# Side chains at the interface of a minibinder and a cyanobacterial protein

The target was an NAD-dependent epimerase/dehydratase domain-containing protein from Cyanobacteriota.

Target sequence: MPQAEAMAQTPSPPGPWSGRRIGITGARGSLGRSLSQSFRQQGADVTGLTHSEPPQHVSADGPDRWVRWSCGEEAQLESCLAELDILVINHGINPQGNQTPEDVDRALEINALSSWRLMQRFERLVAQASDDRPRELWVNTSEAEIQPAISPVYELSKRLIGQLVSLRGANLTPEQRRRLRIRKLVLGPFRSDLNPIGVMTAGFVARQILVMARLNLSLIIVTPNPLTYLLMPLNELGRWTYSKALNRRDR

Starting minibinder sequence: MSEETEERTLEEIKDKIRDFVKSGDPSKLGELAEEVYSILTSNFPPEELGDALLLVTIAVDEVKEEFS

This is the structural model for those sequences.
Amino acid sequence: MPQAEAMAQTPSPPGPWSGRRIGITGARGSLGRSLSQSFRQQGADVTGLTHSEPPQHVSADGPDRWVRWSCGEEAQLESCLAELDILVINHGINPQGNQTPEDVDRALEINALSSWRLMQRFERLVAQASDDRPRELWVNTSEAEIQPAISPVYELSKRLIGQLVSLRGANLTPEQRRRLRIRKLVLGPFRSDLNPIGVMTAGFVARQILVMARLNLSLIIVTPNPLTYLLMPLNELGRWTYSKALNRRDR
Amino acid sequence: MSEETEERTLEEIKDKIRDFVKSGDPSKLGELAEEVYSILTSNFPPEELGDALLLVTIAVDEVKEEFS
């Protein structure tokens, strides 16, 4: 039963994410910083996963700490990943109008294949964990999965990772689903130097992601485009239904 | 927006999604999208439609859970 002394404490109650250990790739970017800030304000412990030199000082609008890694060297994250409750895969590049074979290879590697390898590694670590504590994997794909993007190479790379995430999610066994939830973040454009016409701020997007995660949604959409809110869930349903029909092993 | 209307609309959308899943016919996805849009516009005025679109995600999640 509650005690009067617990009620008398001056600090506010623990936030909804209190005690959660969050890792975020791409944490130096505007959304990565905003997610870090929102998680920390709500009680989480946030590790930024970066390929760049870590900042000298921790700031309030970023992670609590940094860990360095490189695409293609995901094993560097092994000990960090093992400690996380939630891994947010948020890194990526936008080649803009560049379409050389090298631009394609780089976009596919960074936006899709690196993310895919992190997913597989995190899944293995979750399966090996000594406790049954549920873990989560959040993958930032894009509205570009189903809408045209200004950068065709970016669009291609996001369609690839988007389908890989859908495939993996549809094929988790009931035992695997008890230990790991995979969530897809389907985000439209938000205001930045590269998108001055966007009406959404990164802070707004981050807050909406966390609200929707608390609503127990595995598909999280934040976009000013209402067509995406109609088509993306149905597209996911189509992918899921086809996968289930082919597998015939869903229990 | 009325909670009663939301709950009714959610069930209408879920019924169409169940039919689609049971059919197993991917070529019917476009028809499903038209039916879902029609349900939403029939139950909500334009100014509420943005918020009501969340029901599509909820409906898909809930039906997937029913069949998993």

Every structure and binding outcome described here was computed rather than measured.

## The binder's C-terminal end and second helix

The first candidate, S68T, was computed against the starting design and came out flat for binding. Serine at the binder's C-terminus only grazed the target's R177, whereas threonine, with its extra methyl group, rested against it. The closer contact brought no evident benefit, and the starting design remained the current lead.

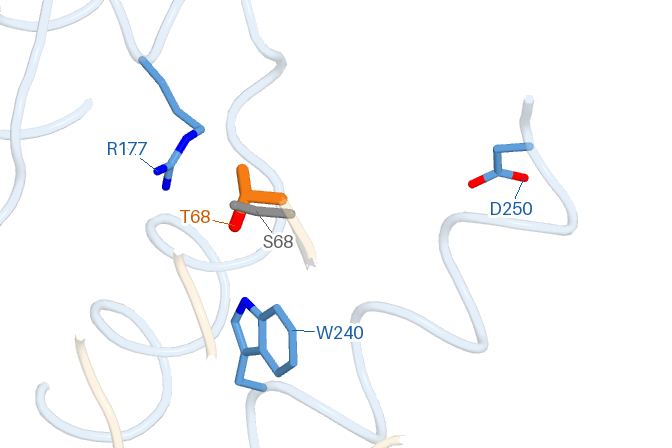
S68T beside target R177, W240 and D250, with the old side chain in gray, the new one in orange and the target's residues in blue. In every panel, a dashed line is a polar contact in that particular model; the text goes by what most predictions agree on, which may be fewer bonds.

Were the binder to take on A33L, the predicted result would be no change in binding. This helix 2 alanine lay just within reach of target L230 and L234, and leucine packed against both. The binder's V36 lost its contact with L230, however, so the substitution may simply have traded one hydrophobic contact for another.

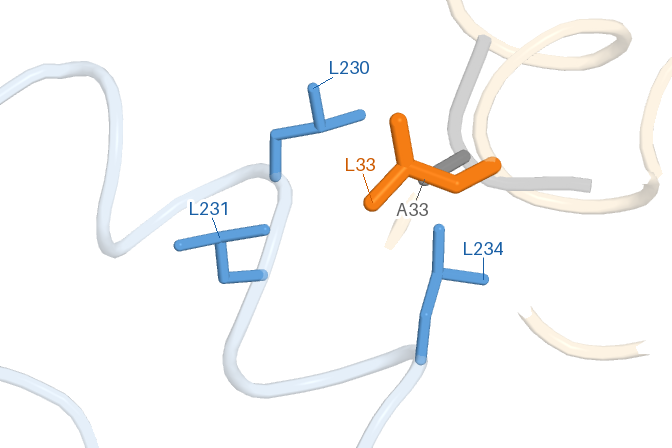
A33L with target L230, L231 and L234.

S68D was evaluated for its effect on predicted binding, and the call was neutral. Where serine had only brushed target R177, aspartate lay against it and formed salt bridges with target R177 and K244. Ion pairs at a chain end often earn little, because they compete with water and restrain a mobile residue, and that may have been the case here.

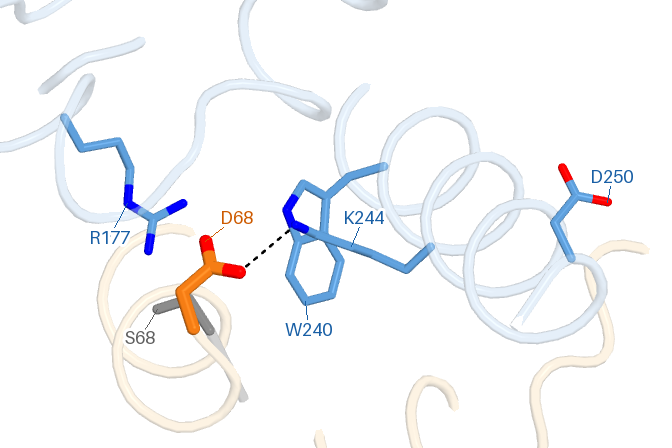
S68D with target R177, W240, K244 and D250.

With L32F, modelled binding deteriorated sharply relative to the current lead. The helix 2 leucine sat against target L234, and phenylalanine kept that contact while also reaching target L237. The contacts alone did not explain so large a drop, although a rigid ring may have fitted poorly where a branched side chain had been comfortable. Leucine stayed.

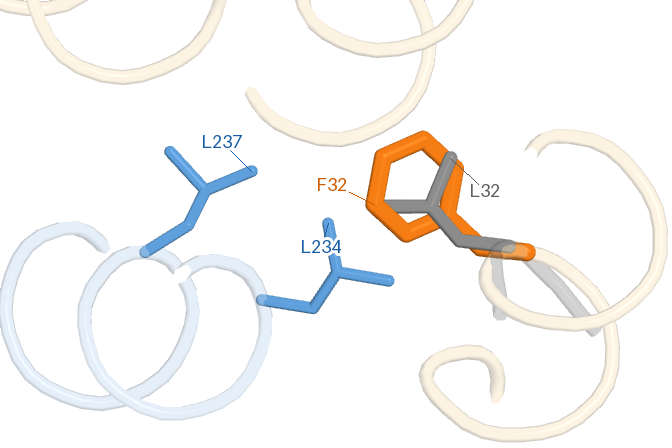
L32F beside target L234 and L237.

## Around the target's W240

Computed against the current lead, F67W left binding level. Phenylalanine near the end of binder helix 3 leaned on target W240, and tryptophan did the same. The larger ring found no additional partner, which probably explains why it added nothing.

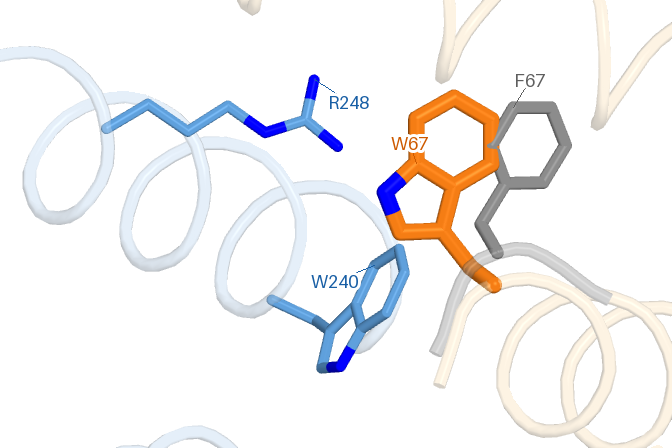
F67W with target W240 and R248.

Giving the binder K64Y would be expected to weaken binding. Both lysine and tyrosine at this helix 3 position lay against target W240, but with tyrosine the binder's D61 lost its hydrogen bond to the backbone of target S218. The stiffer side chain may have shifted how the helix was seated, at the expense of a polar contact one turn away. The substitution was not kept.

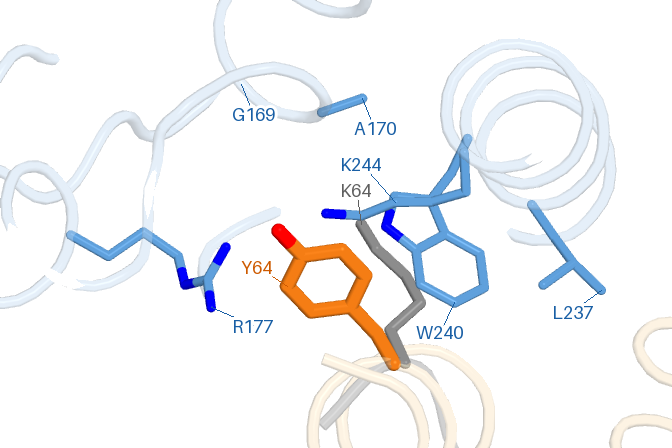
K64Y among target residues including R177, L237, W240 and K244.

When F67Y was assessed, the prediction for binding was neutral. Tyrosine preserved the contact that phenylalanine made with target W240, and its hydroxyl picked up no hydrogen bond to the target. The aromatic side chains seemed interchangeable here.

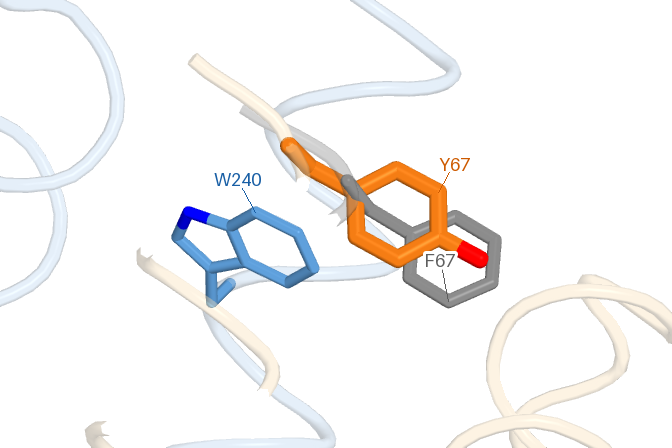
F67Y next to target W240.

## Along the target helix from L230 to Y242

With A33G, predicted binding persisted unchanged. Removing the methyl group ended the glancing contact with target L230 and left only a faint one with L234, while binder V36 again came away from L230. Since glycine, alanine and leucine all fared alike, position 33 appeared to carry little of the interface.

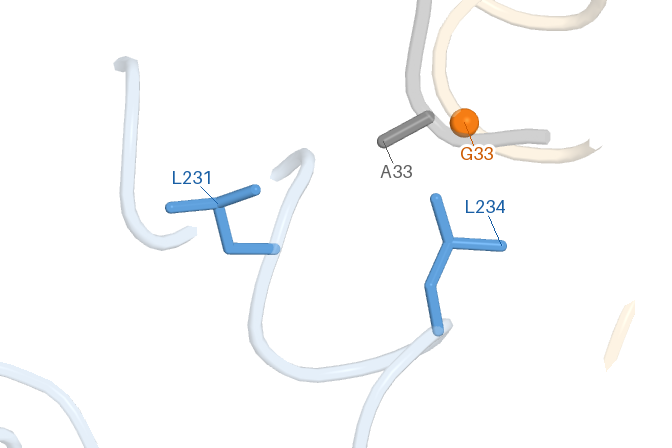
A33G with target L231 and L234.

V21W was computed against the current lead, and the outcome was negative for binding. Valine in binder helix 1 touched target W240, and tryptophan spread further, onto T241 and K244. Meanwhile the hydrogen bond from binder D61 to the target's S218 backbone disappeared, as it had with K64Y. One reading is that added bulk near W240 disturbed the fit elsewhere by more than the new contacts repaid.

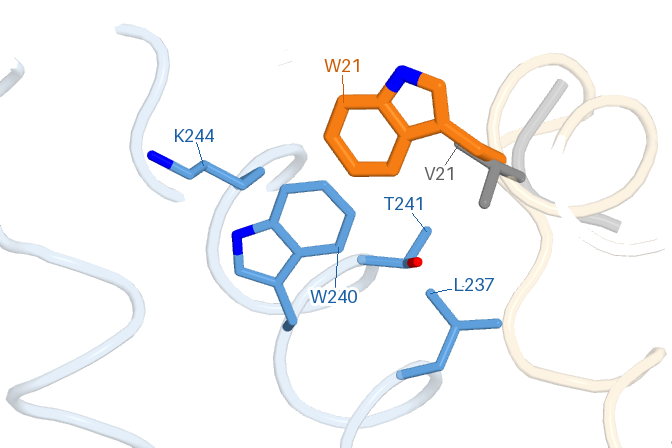
V21W with target L237, W240, T241 and K244.

Were the binder to adopt L29F, the modelled result would be weaker binding. Leucine in helix 2 nestled against target L234 and G238, where the lack of a side chain leaves a shallow hollow on the helix. Phenylalanine kept L234 but met N235 in place of G238, and binder F20 lost its contact with target T241. The flat ring probably suited that hollow less well, so the starting design still stood.

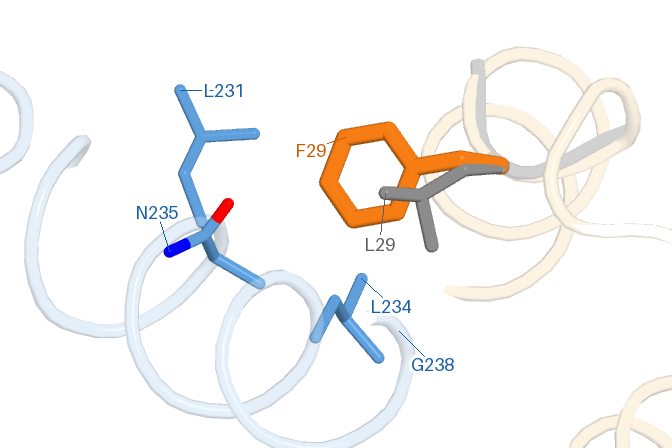
L29F with target L231, L234, N235 and G238.

P26V was evaluated for its effect on predicted binding, and the call was favorable. Proline, in the loop between binder helices 1 and 2, had made no consistent contact with the target. Valine settled against target T241 and Y242, plausibly extending the hydrophobic interface along the helix, though releasing proline's constraint on the backbone may also have helped. This candidate became the current lead.

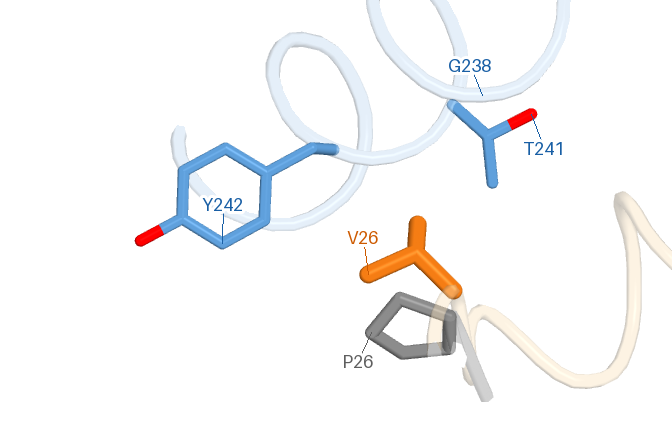
P26V with target G238, T241 and Y242.

With F67N added to that lead, computed binding held steady. In this background, binder F67 lay against target W240 and its backbone formed a hydrogen bond to target K244. Asparagine retained only the W240 contact. That a small polar residue was tolerated, as tryptophan and tyrosine had been, suggested that position 67 had no real need of a ring. Phenylalanine was left in place.

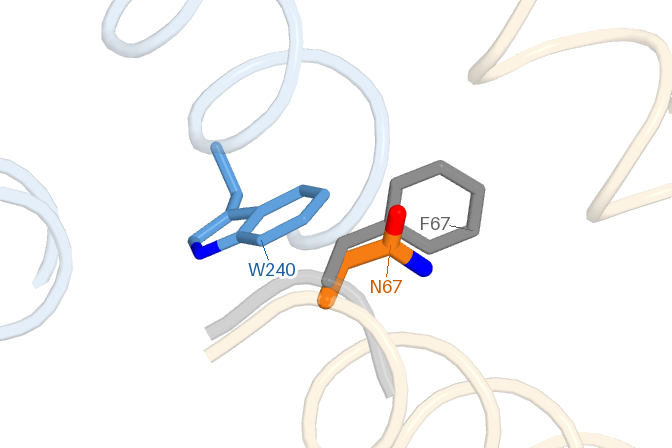
F67N next to target W240.

Computed against the current lead, I17L came out positive for binding. Isoleucine and leucine in helix 1 both contacted target L237, but after the substitution binder V21 reached L237 as well. Leucine has the same volume, branches further from the backbone and is generally more at home in a helix, so it may have let helix 1 sit more snugly. I17L was carried forward alongside P26V.

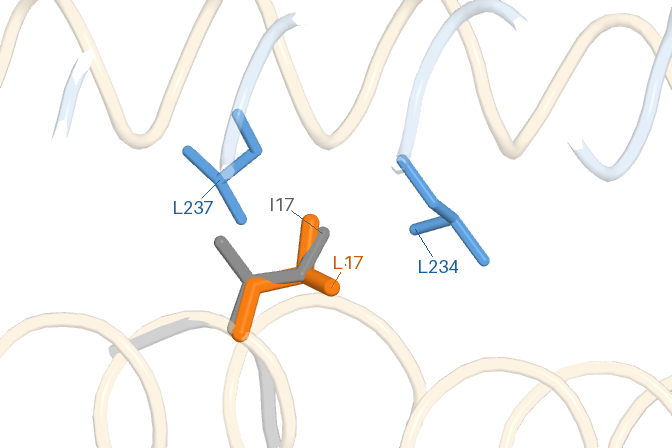
I17L beside target L234 and L237.

Putting V56M into the binder would be expected to cost it binding strength. Valine in helix 3 fitted against target P233 and L234, and methionine extended to L230 too. Binder T57 also gained a contact with target P233, and binder D61 a hydrogen bond to target S218. Against this, binder V36 lost both L230 and L234. The longer side chain seems to have displaced a well-placed neighbor, and valine was retained.

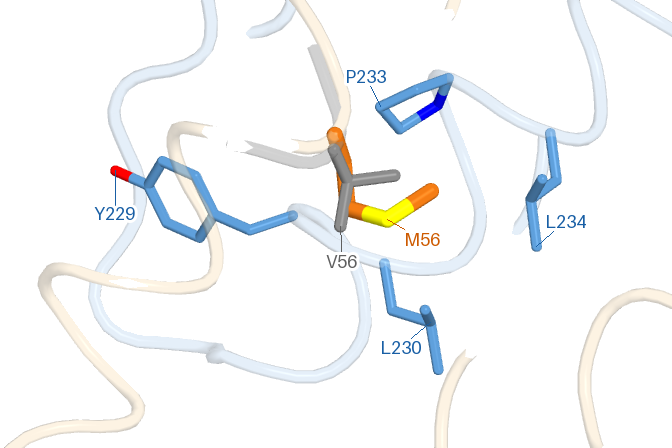
V56M with target Y229, L230, P233 and L234.

## The flanks of the site, at target L217 to I221 and at Y242

T57V was examined for its effect on modelled binding and judged neutral. Threonine in binder helix 3 touched target L217 and L219, and the similarly shaped valine kept both while adding P233. Exchanging a hydroxyl for a methyl group mattered little, suggesting that polarity was not decisive here. Threonine stayed.

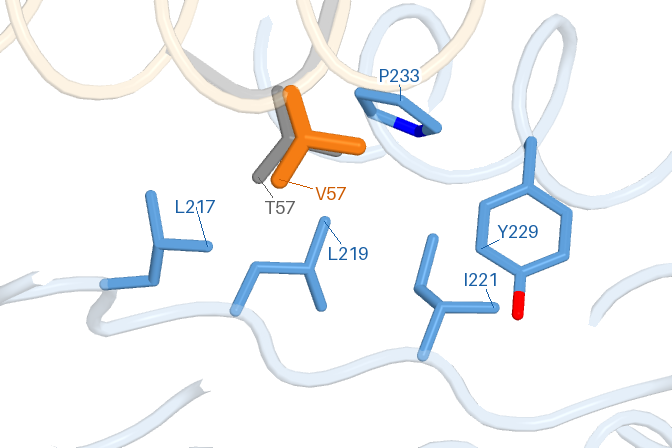
T57V with target L217, L219, I221, Y229 and P233.

With V26L, predicted binding stayed where it was relative to the current lead. Leucine in the binder's loop covered target T241 and Y242, as valine had, and reached G238 besides. Either aliphatic side chain apparently supplied what proline had not, and the extra length offered no advantage, so valine was kept.

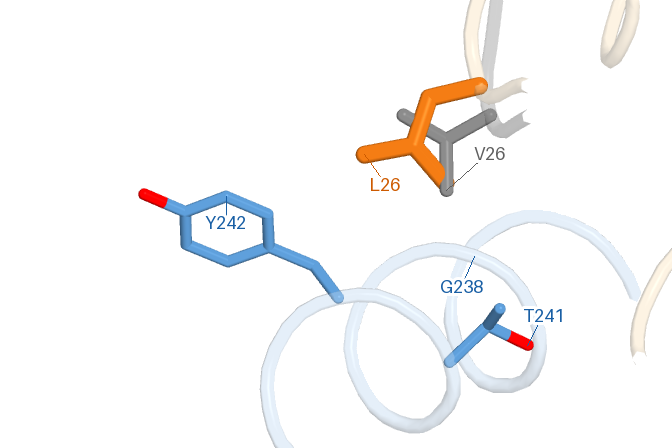
V26L with target G238, T241 and Y242.

D61E was computed against the current lead, and the outcome was positive for binding. Aspartate in helix 3 had hydrogen-bonded to the backbone of target S218. Glutamate bonded to the backbone of both S218 and L219 and also lay along target L217 and S218. With the charge unchanged, the likely gain was reach, the extra methylene placing the carboxylate better where the target's loop runs into a strand. D61E joined the current lead.

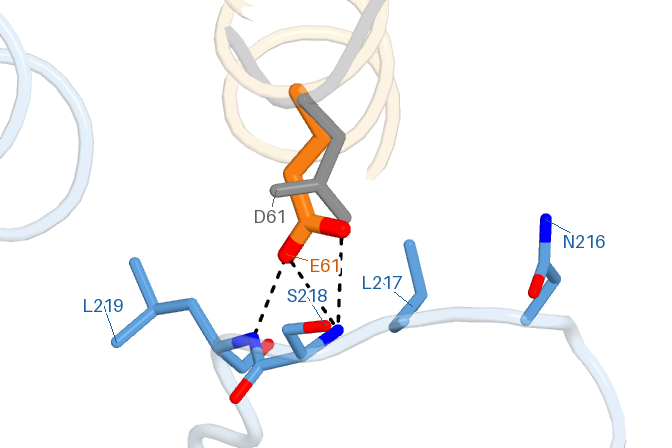
D61E with target N216, L217, S218 and L219.

Were the binder to take on T57Y, the predicted result would be a large loss of binding. In the current lead, threonine contacted target L219 and P233. Tyrosine added target M212, I221 and Y229 and hydrogen-bonded to the I221 backbone. Binder E61 gained a hydrogen bond to target S218 but no longer packed against it, and binder L32 lost target L234. Given that valine had been tolerated, size was the probable trouble, with the ring wedging the binder out of its seat despite its new contacts. The substitution was dropped.

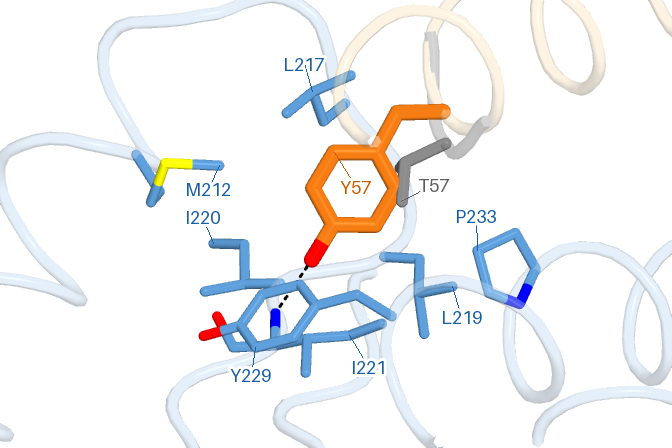
T57Y among target residues including M212, L219, I221, Y229 and P233.

## The interface as a whole

The best design of the series was I17L/P26V/D61E. It was predicted to bind far better than the starting design, and its interface was modelled with confidence.

Final minibinder sequence: MSEETEERTLEEIKDKLRDFVKSGDVSKLGELAEEVYSILTSNFPPEELGDALLLVTIAVEEVKEEFS

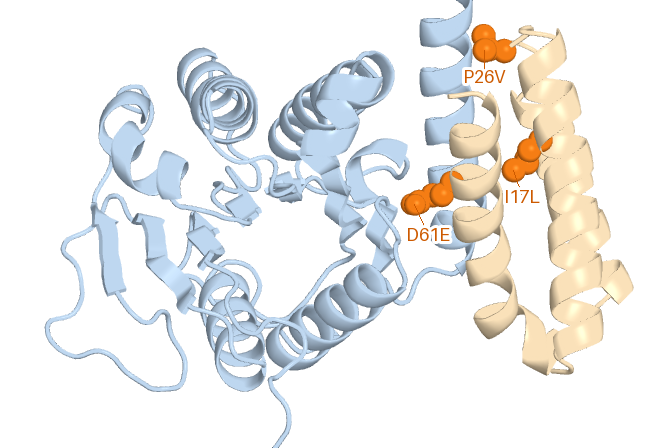
The whole final complex, with the target in pale blue, the binder in pale orange and the side chains of I17L/P26V/D61E as orange spheres.

The predictions favored a closely fitted hydrophobic face along the target helix bearing L230, P233, L234 and L237. On the binder, that meant leucine at 17, 29 and 32 and valine at 21 and 56. Binder F20, V36, Y37, L53 and V60 completed this face, with L54 beside it on target M212, although none of these was varied. At one flank, valine or leucine at binder position 26 covered target T241 and Y242. At the other, the preference was for glutamate at 61, long enough to reach the backbone of target S218 and L219, next to a compact threonine or valine at 57. Lysine was preferred to tyrosine at 64, while positions 33, 67 and 68 were indifferent to the substitutions tried, even one that added salt bridges.

What the predictions disfavored was extra bulk at positions that already fitted: above all an aromatic ring at binder position 32 or 57, but also one at 21, 29 or 64, or methionine at 56. Several of these side chains touched more of the target while other binder residues lost their hold, so a new contact on this surface is best weighed against whatever it displaces.